Client: My target is a DC1 domain-containing protein from Pooideae: MTILSKDAPAEISHPAHPEHKLKLTAAGAAEFQCDVCKELGAGDRYTCRPCDFDLHSDCALAEATLAHPLLKGRELQLRYGDDGGRTCGACGGKVLGLHYHCAAKMGMDLHPCCAALPLAIPQEELTLELRKEASHRCSSCRERGRGRTWFYRSTCKTVYLHVACVREIARRSRAAGDGSSTDPFASVKDAALQIYRAKRDESELERVILELVLGG

The starting design is a 72-residue minibinder: QKFKYLSKKERKRILKKLKKAFIKYAKKMEKYYKKIKKSGNPKMSKKFYKKFQKKLQKYLKLIQEFDKKINQ

Co-folded model of the target and the binder:
């Protein structure tokens, strides 16, 4: 969601706001609405204060074309408007502005923030891997996939999180002032780890019960 | 299976170990719940709590059943 692993430019010119340059602004403020993709954001942003104009870093730095690893053989093109009624293939949310579009027969649309999601979120005891389509219940919302959206799955297959849920957890953490962490997914990692540990310890208790009651 | 053939003293010993294991489990789940409440969203923590409560009730009923069998 937020780009902190590379030297993002401190100031940019952007076609959506040609009147003024946009400055990279560190998070200290509450949530904002991105003026090009129209989704809520939190944390670092590109801003023109006099105009109250804000962009997600991923939207501000989006390139004209995208070859996403999960969409092999497809090239998506950045578009500034919507064609009405489109949804993001990763999160299932509405496309309300800036997005990537593939004109193929079964076209795909992606929010820039969804397109920028890492393929893997590593953690000490588990790694969450970005994958297409899920048949399992999300550990956060308890719903199975809504259509064919993307999800994160732990390598041990004990934690499943919809992309929408991962983005919500990360956004809420940044909005709550957890900006002391440089890891944009720290809260996602912590939550996933606790779910994993809970399942592990439940299995251990059941093993102990079986051993004590059945003598084995 | 073997439980019903054990002495009353041995059955009480097993029940004590079950209660200790259950208390340890419950304390860990409470710890995980607090961390999820801090780091997850409200829906995630609420869902975890509901599942946790359901499991607690399941294991408490099991322990109560064994407690009754010791005195019978």

How does it sit?

Consultant: Two binder helices lie against a mostly helical patch. The binder's Tyr25, Tyr32 and Tyr59 cover the target from Gln194 to Ile209, with Tyr32 hydrogen-bonding to Asp201 and Tyr59 to Glu206. Its second helix begins beside the target loop around Cys141. Every residue numbered above 72 here is the target's. All structures and binding changes come from computation, not laboratory measurement.

Client: Assume isoleucine 36 to valine and serine 39 to leucine are introduced. Is binding predicted to drop?

Consultant: Yes, it's predicted to drop sharply. In the first helix, Ile36 rests on target Gln194 and Ser39 on Ser187. The variant has no reliable placement, so contacts cannot show which swap is responsible.

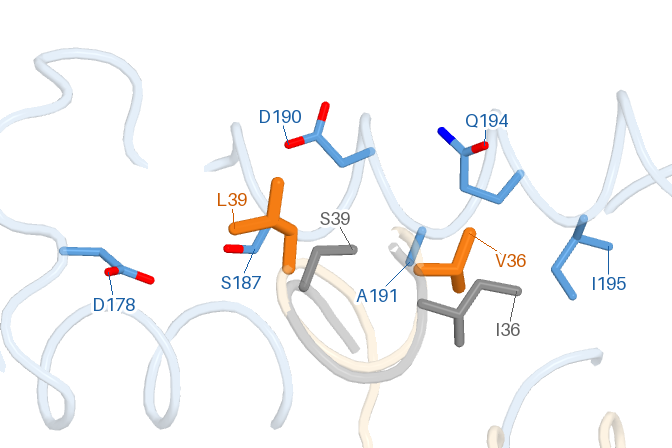
Isoleucine 36 to valine and serine 39 to leucine, overlaid on the earlier pose near Ser187 and Gln194, with old side chains gray, new ones orange and target residues blue. Only one of the repeated predictions is pictured each time, with dashes for its possible hydrogen bonds; a bond that most other predictions lack is treated as absent in the text.

Client: Rank lysine 17 to asparagine plus tyrosine 59 to arginine against the starting design.

Consultant: The original is predicted to bind far more strongly. Lys17 meets target Leu212, while Tyr59 lies on Leu205 and Ile209 and bonds to Glu206. Arginine may replace that ring poorly, but the variant's position is uncertain and either swap could matter.

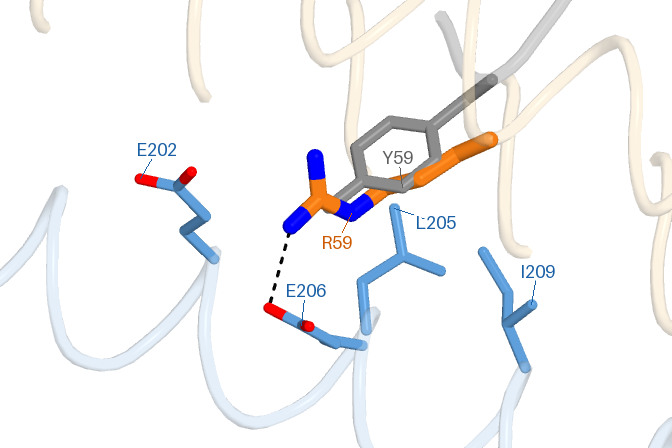
Tyrosine 59 to arginine, near target Leu205, Glu206 and Ile209.

Client: How do tyrosine 32 to threonine and lysine 43 to methionine alter the interaction?

Consultant: The modelled interaction is greatly diminished, with no convincing docking. Tyr32 spans target Gln194, Arg197, Ala198 and Asp201; Lys43 touches Cys141. Threonine is probably too short to keep the tyrosine's packing and hydrogen bond, though its effect isn't isolated.

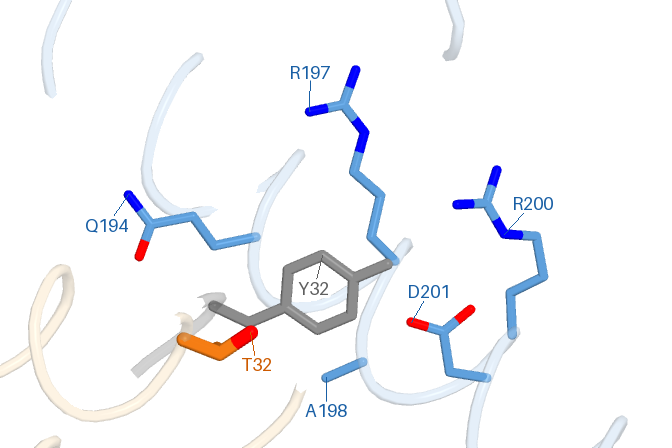
Tyrosine 32 to threonine, near target Arg197, Ala198 and Asp201.

Client: Are lysine 2 to glutamate and tyrosine 25 to phenylalanine expected to impair binding?

Consultant: Yes, predicted binding is badly impaired. Position 2 loses a faint touch on target Gly215, while Phe25 keeps the tyrosine's neighbours, Asp201, Glu202 and Leu205. Losing a hydroxyl beside two acids might matter, but the contacts hardly explain such a fall.

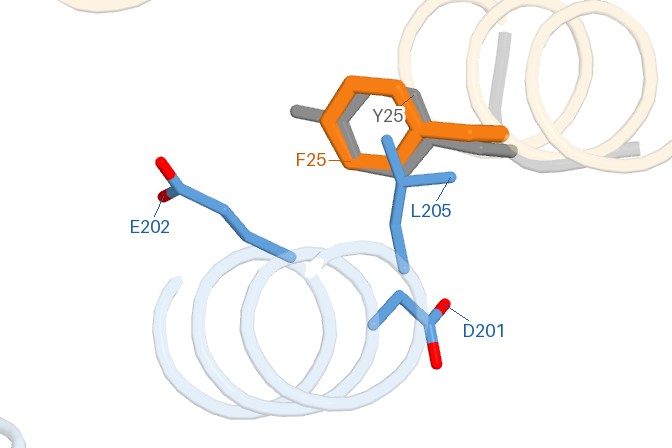
Tyrosine 25 to phenylalanine, near target Asp201, Glu202 and Leu205.

Client: If we introduce leucine 18 to methionine and lysine 43 to arginine, should we expect improvement?

Consultant: No, expect no meaningful change. Met18 keeps target Leu212 but loses Ile209, and Arg43 only grazes Ser140 and Cys141. Both swaps preserve chemical character, which may explain the tolerance. The starting design stays.

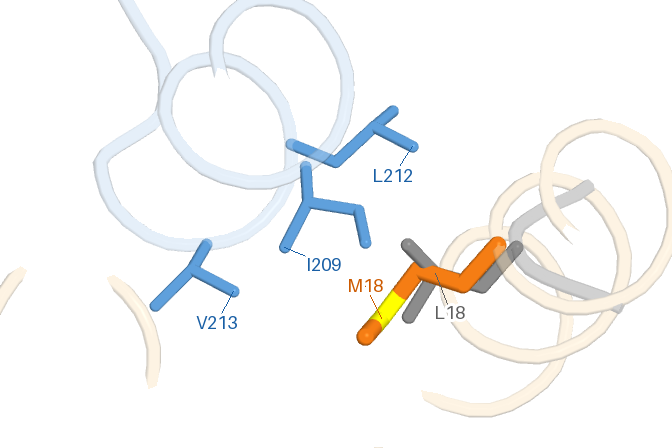
Leucine 18 to methionine, near target Ile209 and Leu212.

Client: Rate lysine 35 to glutamate with asparagine 41 to tyrosine.

Consultant: Harmful, most likely, on the prediction. Glu35 still meets target Gln194 and removes a like-charge pairing with Arg197. In the binder's connecting loop, Tyr41 adds Glu168 and Arg172 to the existing Ile169 contact. Both look helpful, so the decline goes unexplained.

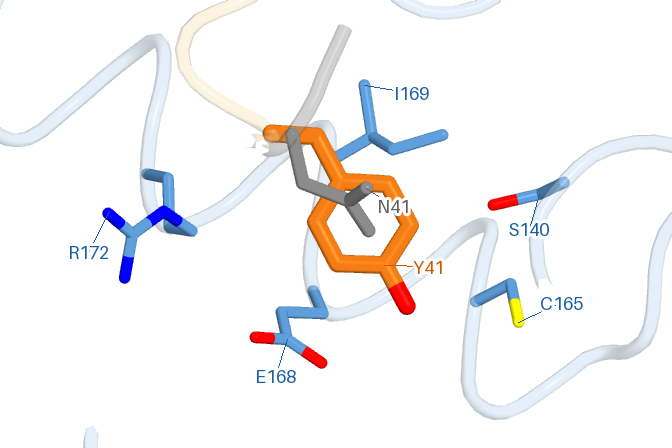
Asparagine 41 to tyrosine, near target Glu168, Ile169 and Arg172.

Client: Assume alanine 21 to serine and glycine 40 to tyrosine. Is binding predicted to fall?

Consultant: Yes, steeply, and no dependable pose emerges. Ala21 brushes target Leu205 and Val208, and Gly40 brushes Ile169. Serine may be too polar for its neighbours, or the loop may need glycine's flexibility.

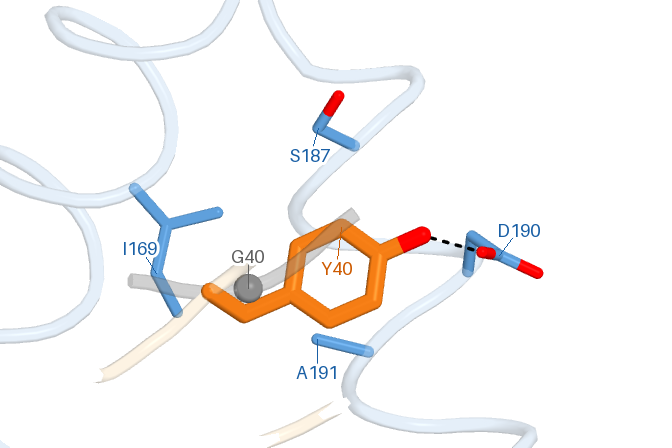
Glycine 40 to tyrosine, near target Ile169, Ser187 and Ala191.

Client: Which is predicted to bind more strongly, the best design so far or a variant with methionine 29 to aspartate and lysine 47 to asparagine?

Consultant: The best design so far, still the original, by a wide predicted margin. Met29 lies against target Ala198 and Lys47 against Arg142. The variant cannot be placed reliably; burying a charge at 29 is one possible cause.

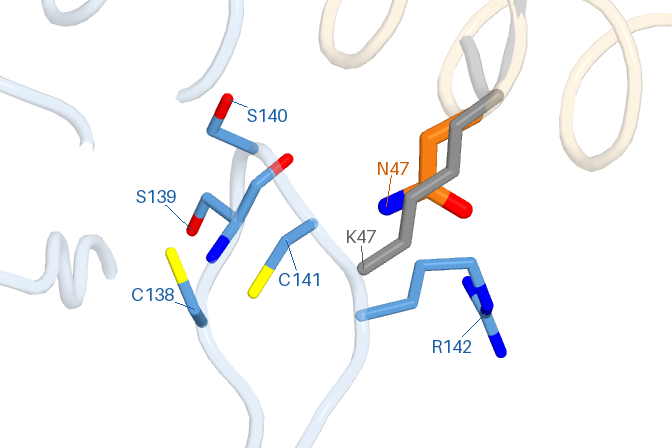
Lysine 47 to asparagine, overlaid on the earlier pose near target Ser140, Cys141 and Arg142.

Client: State how serine 39 to leucine and lysine 54 to glutamate alter the interaction.

Consultant: The predicted interaction is enhanced, and both swaps carry forward. Where serine meets only target Ser187, Leu39 also reaches Asp190 and Ala191, plausibly filling spare room. Position 54 has no lasting contact either way, though its charge could contribute. Elsewhere, Lys47 gains a salt bridge to Glu143, Asn41 replaces Pro42 against Arg172, and Met44 leaves Ile195. In hindsight, Val36 looks the likelier problem in the first step.

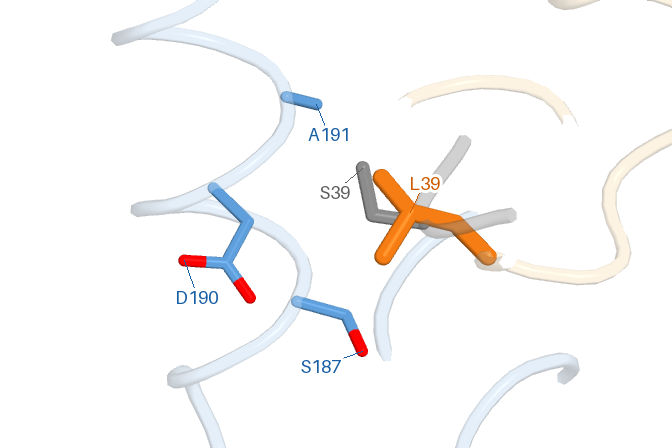
Serine 39 to leucine, near target Ser187, Asp190 and Ala191.

Client: Do lysine 2 to proline and asparagine 41 to aspartate impair this new design?

Consultant: Yes, computed binding suffers severely, so neither is kept. Position 2 loses a glancing contact with target Leu214, and Asp41 stays against Arg172 as asparagine does. These small differences don't account for the result.

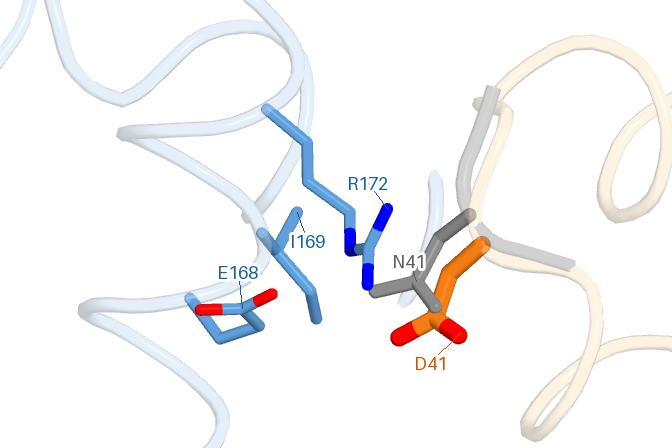
Asparagine 41 to aspartate, near target Glu168, Ile169 and Arg172.

Client: Should we expect improvement from alanine 21 to tryptophan with phenylalanine 48 to valine?

Consultant: No, expect a large decline, with no trustworthy pose. Tryptophan may crowd target Leu205 and Val208, which alanine just reaches, while valine may leave a gap where Phe48 covers Ala198.

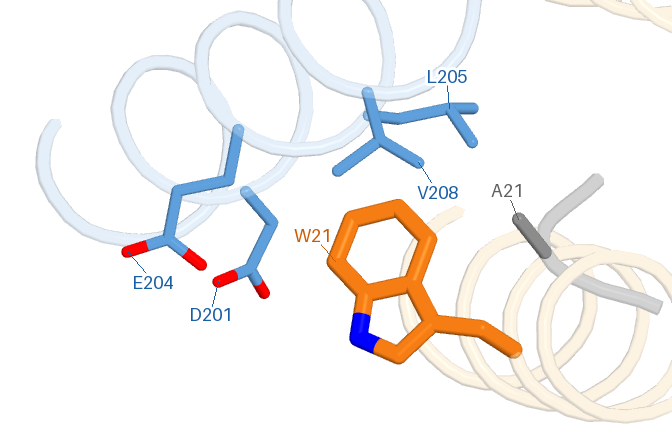
Alanine 21 to tryptophan, near target Leu205 and Val208.

Client: Rate isoleucine 14 to serine together with lysine 47 to asparagine.

Consultant: Beneficial, the prediction suggests, making this the best design so far. Asn47 gives up lysine's bridge to target Glu143 but hydrogen-bonds to the backbone of Ser140 as well as Cys141; a short amide seems suited to that loop. Ser14 loosens contact with Leu212, which Lys17 also leaves. Meanwhile Glu54 bridges to Arg142, Ala21 settles against Val208, and Lys2 bonds backbone to backbone with Val213. Neither swap earns sole credit, but suspicion for the earlier Asn47 variant's fall now leans toward Asp29.

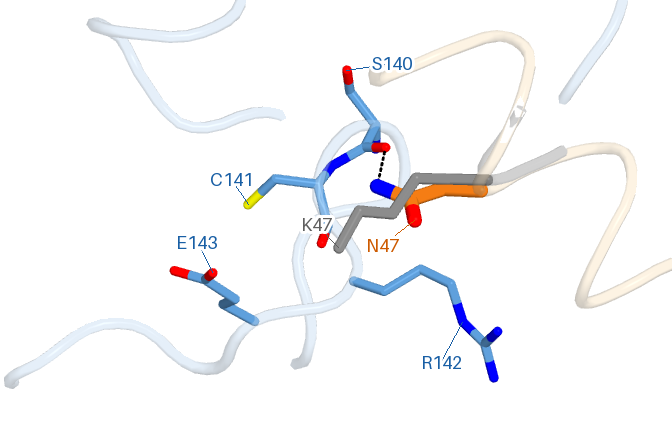
Lysine 47 to asparagine, near target Ser140, Cys141, Arg142 and Glu143.

Client: Assume asparagine 41 to aspartate and methionine 44 to leucine are added. Does predicted binding drop?

Consultant: No, it's predicted to stay level, and neither is adopted. Asp41 forms a salt bridge with target Arg172 but approaches the like-charged Glu168. Leu44 keeps Ser140 and Ile169 but loses Ala191, and Asn47 lets go of Cys141. Gains and losses may cancel.

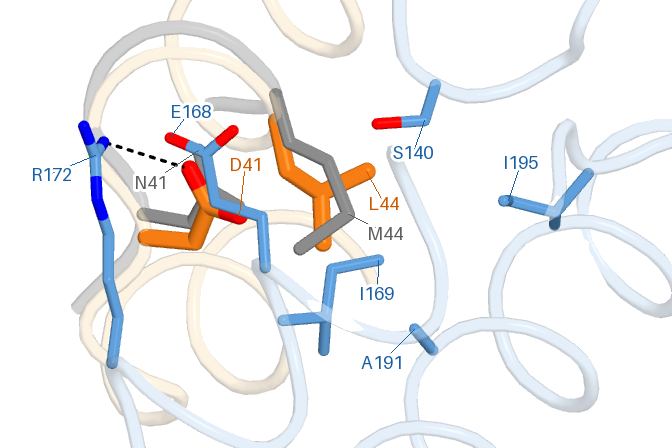
Asparagine 41 to aspartate and methionine 44 to leucine, near target Ser140, Ile169 and Arg172.

Client: Rank glutamine 1 to lysine plus lysine 43 to threonine against the best design so far.

Consultant: They look equivalent in the prediction, so the design stands. Position 1 skims target Val213 before, and Leu214 too afterward. Thr43 trades lysine's salt bridge with Glu143 for a light touch on Ser140, suggesting that bridge is dispensable.

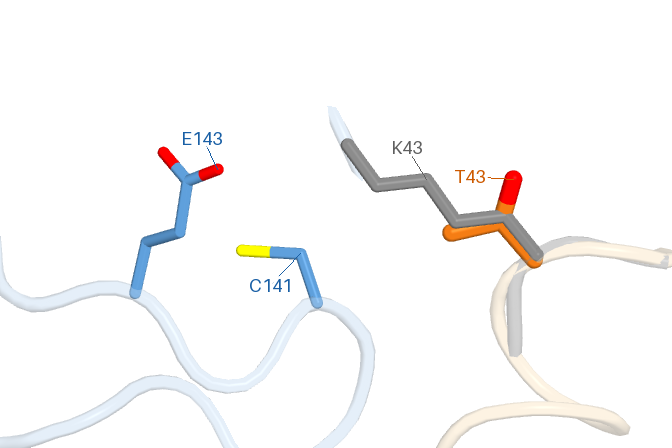
Lysine 43 to threonine, near target Cys141 and Glu143.

Client: How do lysine 2 to proline and methionine 29 to asparagine alter the interaction?

Consultant: They leave the modelled interaction about the same and aren't kept. Pro2 loses the backbone bond to target Val213, but Phe3 gains one to Leu212 and Lys55 bridges to Glu206, perhaps compensating. Asn29 holds methionine's contact with Ala198. Pro2 and Asp41 are thus each tolerated in other company, so their earlier joint fall seems to depend on context.

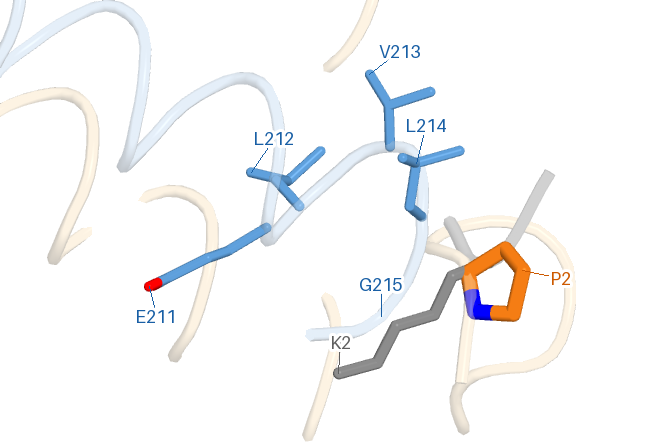
Lysine 2 to proline, near target Leu212, Val213 and Leu214.

Client: Are alanine 21 to lysine and methionine 44 to glutamine expected to impair binding?

Consultant: Yes, predicted binding is heavily impaired, and the binder shifts. Lys21 still meets target Val208, but Gln44 exchanges Ser140, Ile169 and Ala191 for Cys141. Leu18 slips off Ile209, and Lys2 loses its backbone bond. Both swaps bring polar groups to largely nonpolar spots, so either could be the cause.

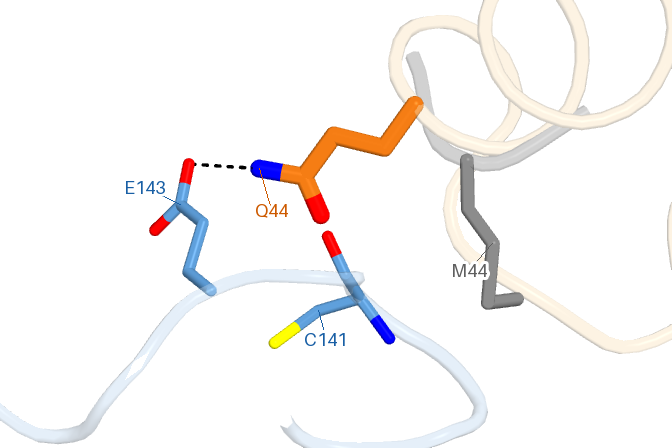
Methionine 44 to glutamine near target Cys141 and Glu143, with the old binder overlaid on the new pose.

Client: Which design comes out best overall?

Consultant: The one carrying Ser14, Leu39, Asn47 and Glu54, which has a confidently modelled interface and is predicted to bind better than the start: QKFKYLSKKERKRSLKKLKKAFIKYAKKMEKYYKKIKKLGNPKMSKNFYKKFQEKLQKYLKLIQEFDKKINQ

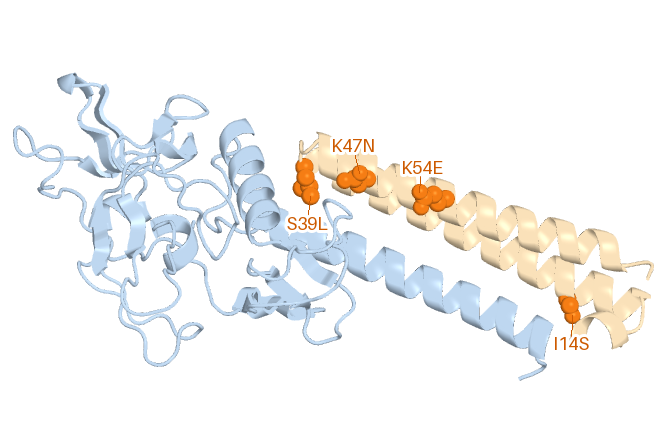
The final complex, with the target pale blue, the binder pale orange and side chains that differ from the start as orange spheres.

Client: What does this target want from a binder?

Consultant: The predictions favor an aromatic core on the binder: Tyr25, Tyr32, Phe48 and Tyr59 along target Ile195 to Ile209, with hydroxyls bonding to Asp201 and Glu206. Around it, they favor leucine at 39 and a hydrophobic side chain at 44, both near Ala191, an amide at 47 for the backbone of Ser140 and Cys141, and an acid at 54 facing Arg142. Binder positions 1, 14 and 43 look more forgiving, and 29 accepts methionine or neutral asparagine.

They disfavor variants that replace those aromatics or Gly40, shorten Ile36, put an acid at 29, or make Ala21 bulky or polar. Since the swaps come in pairs, each preference remains an inference, and extra contacts alone don't guarantee better predicted binding.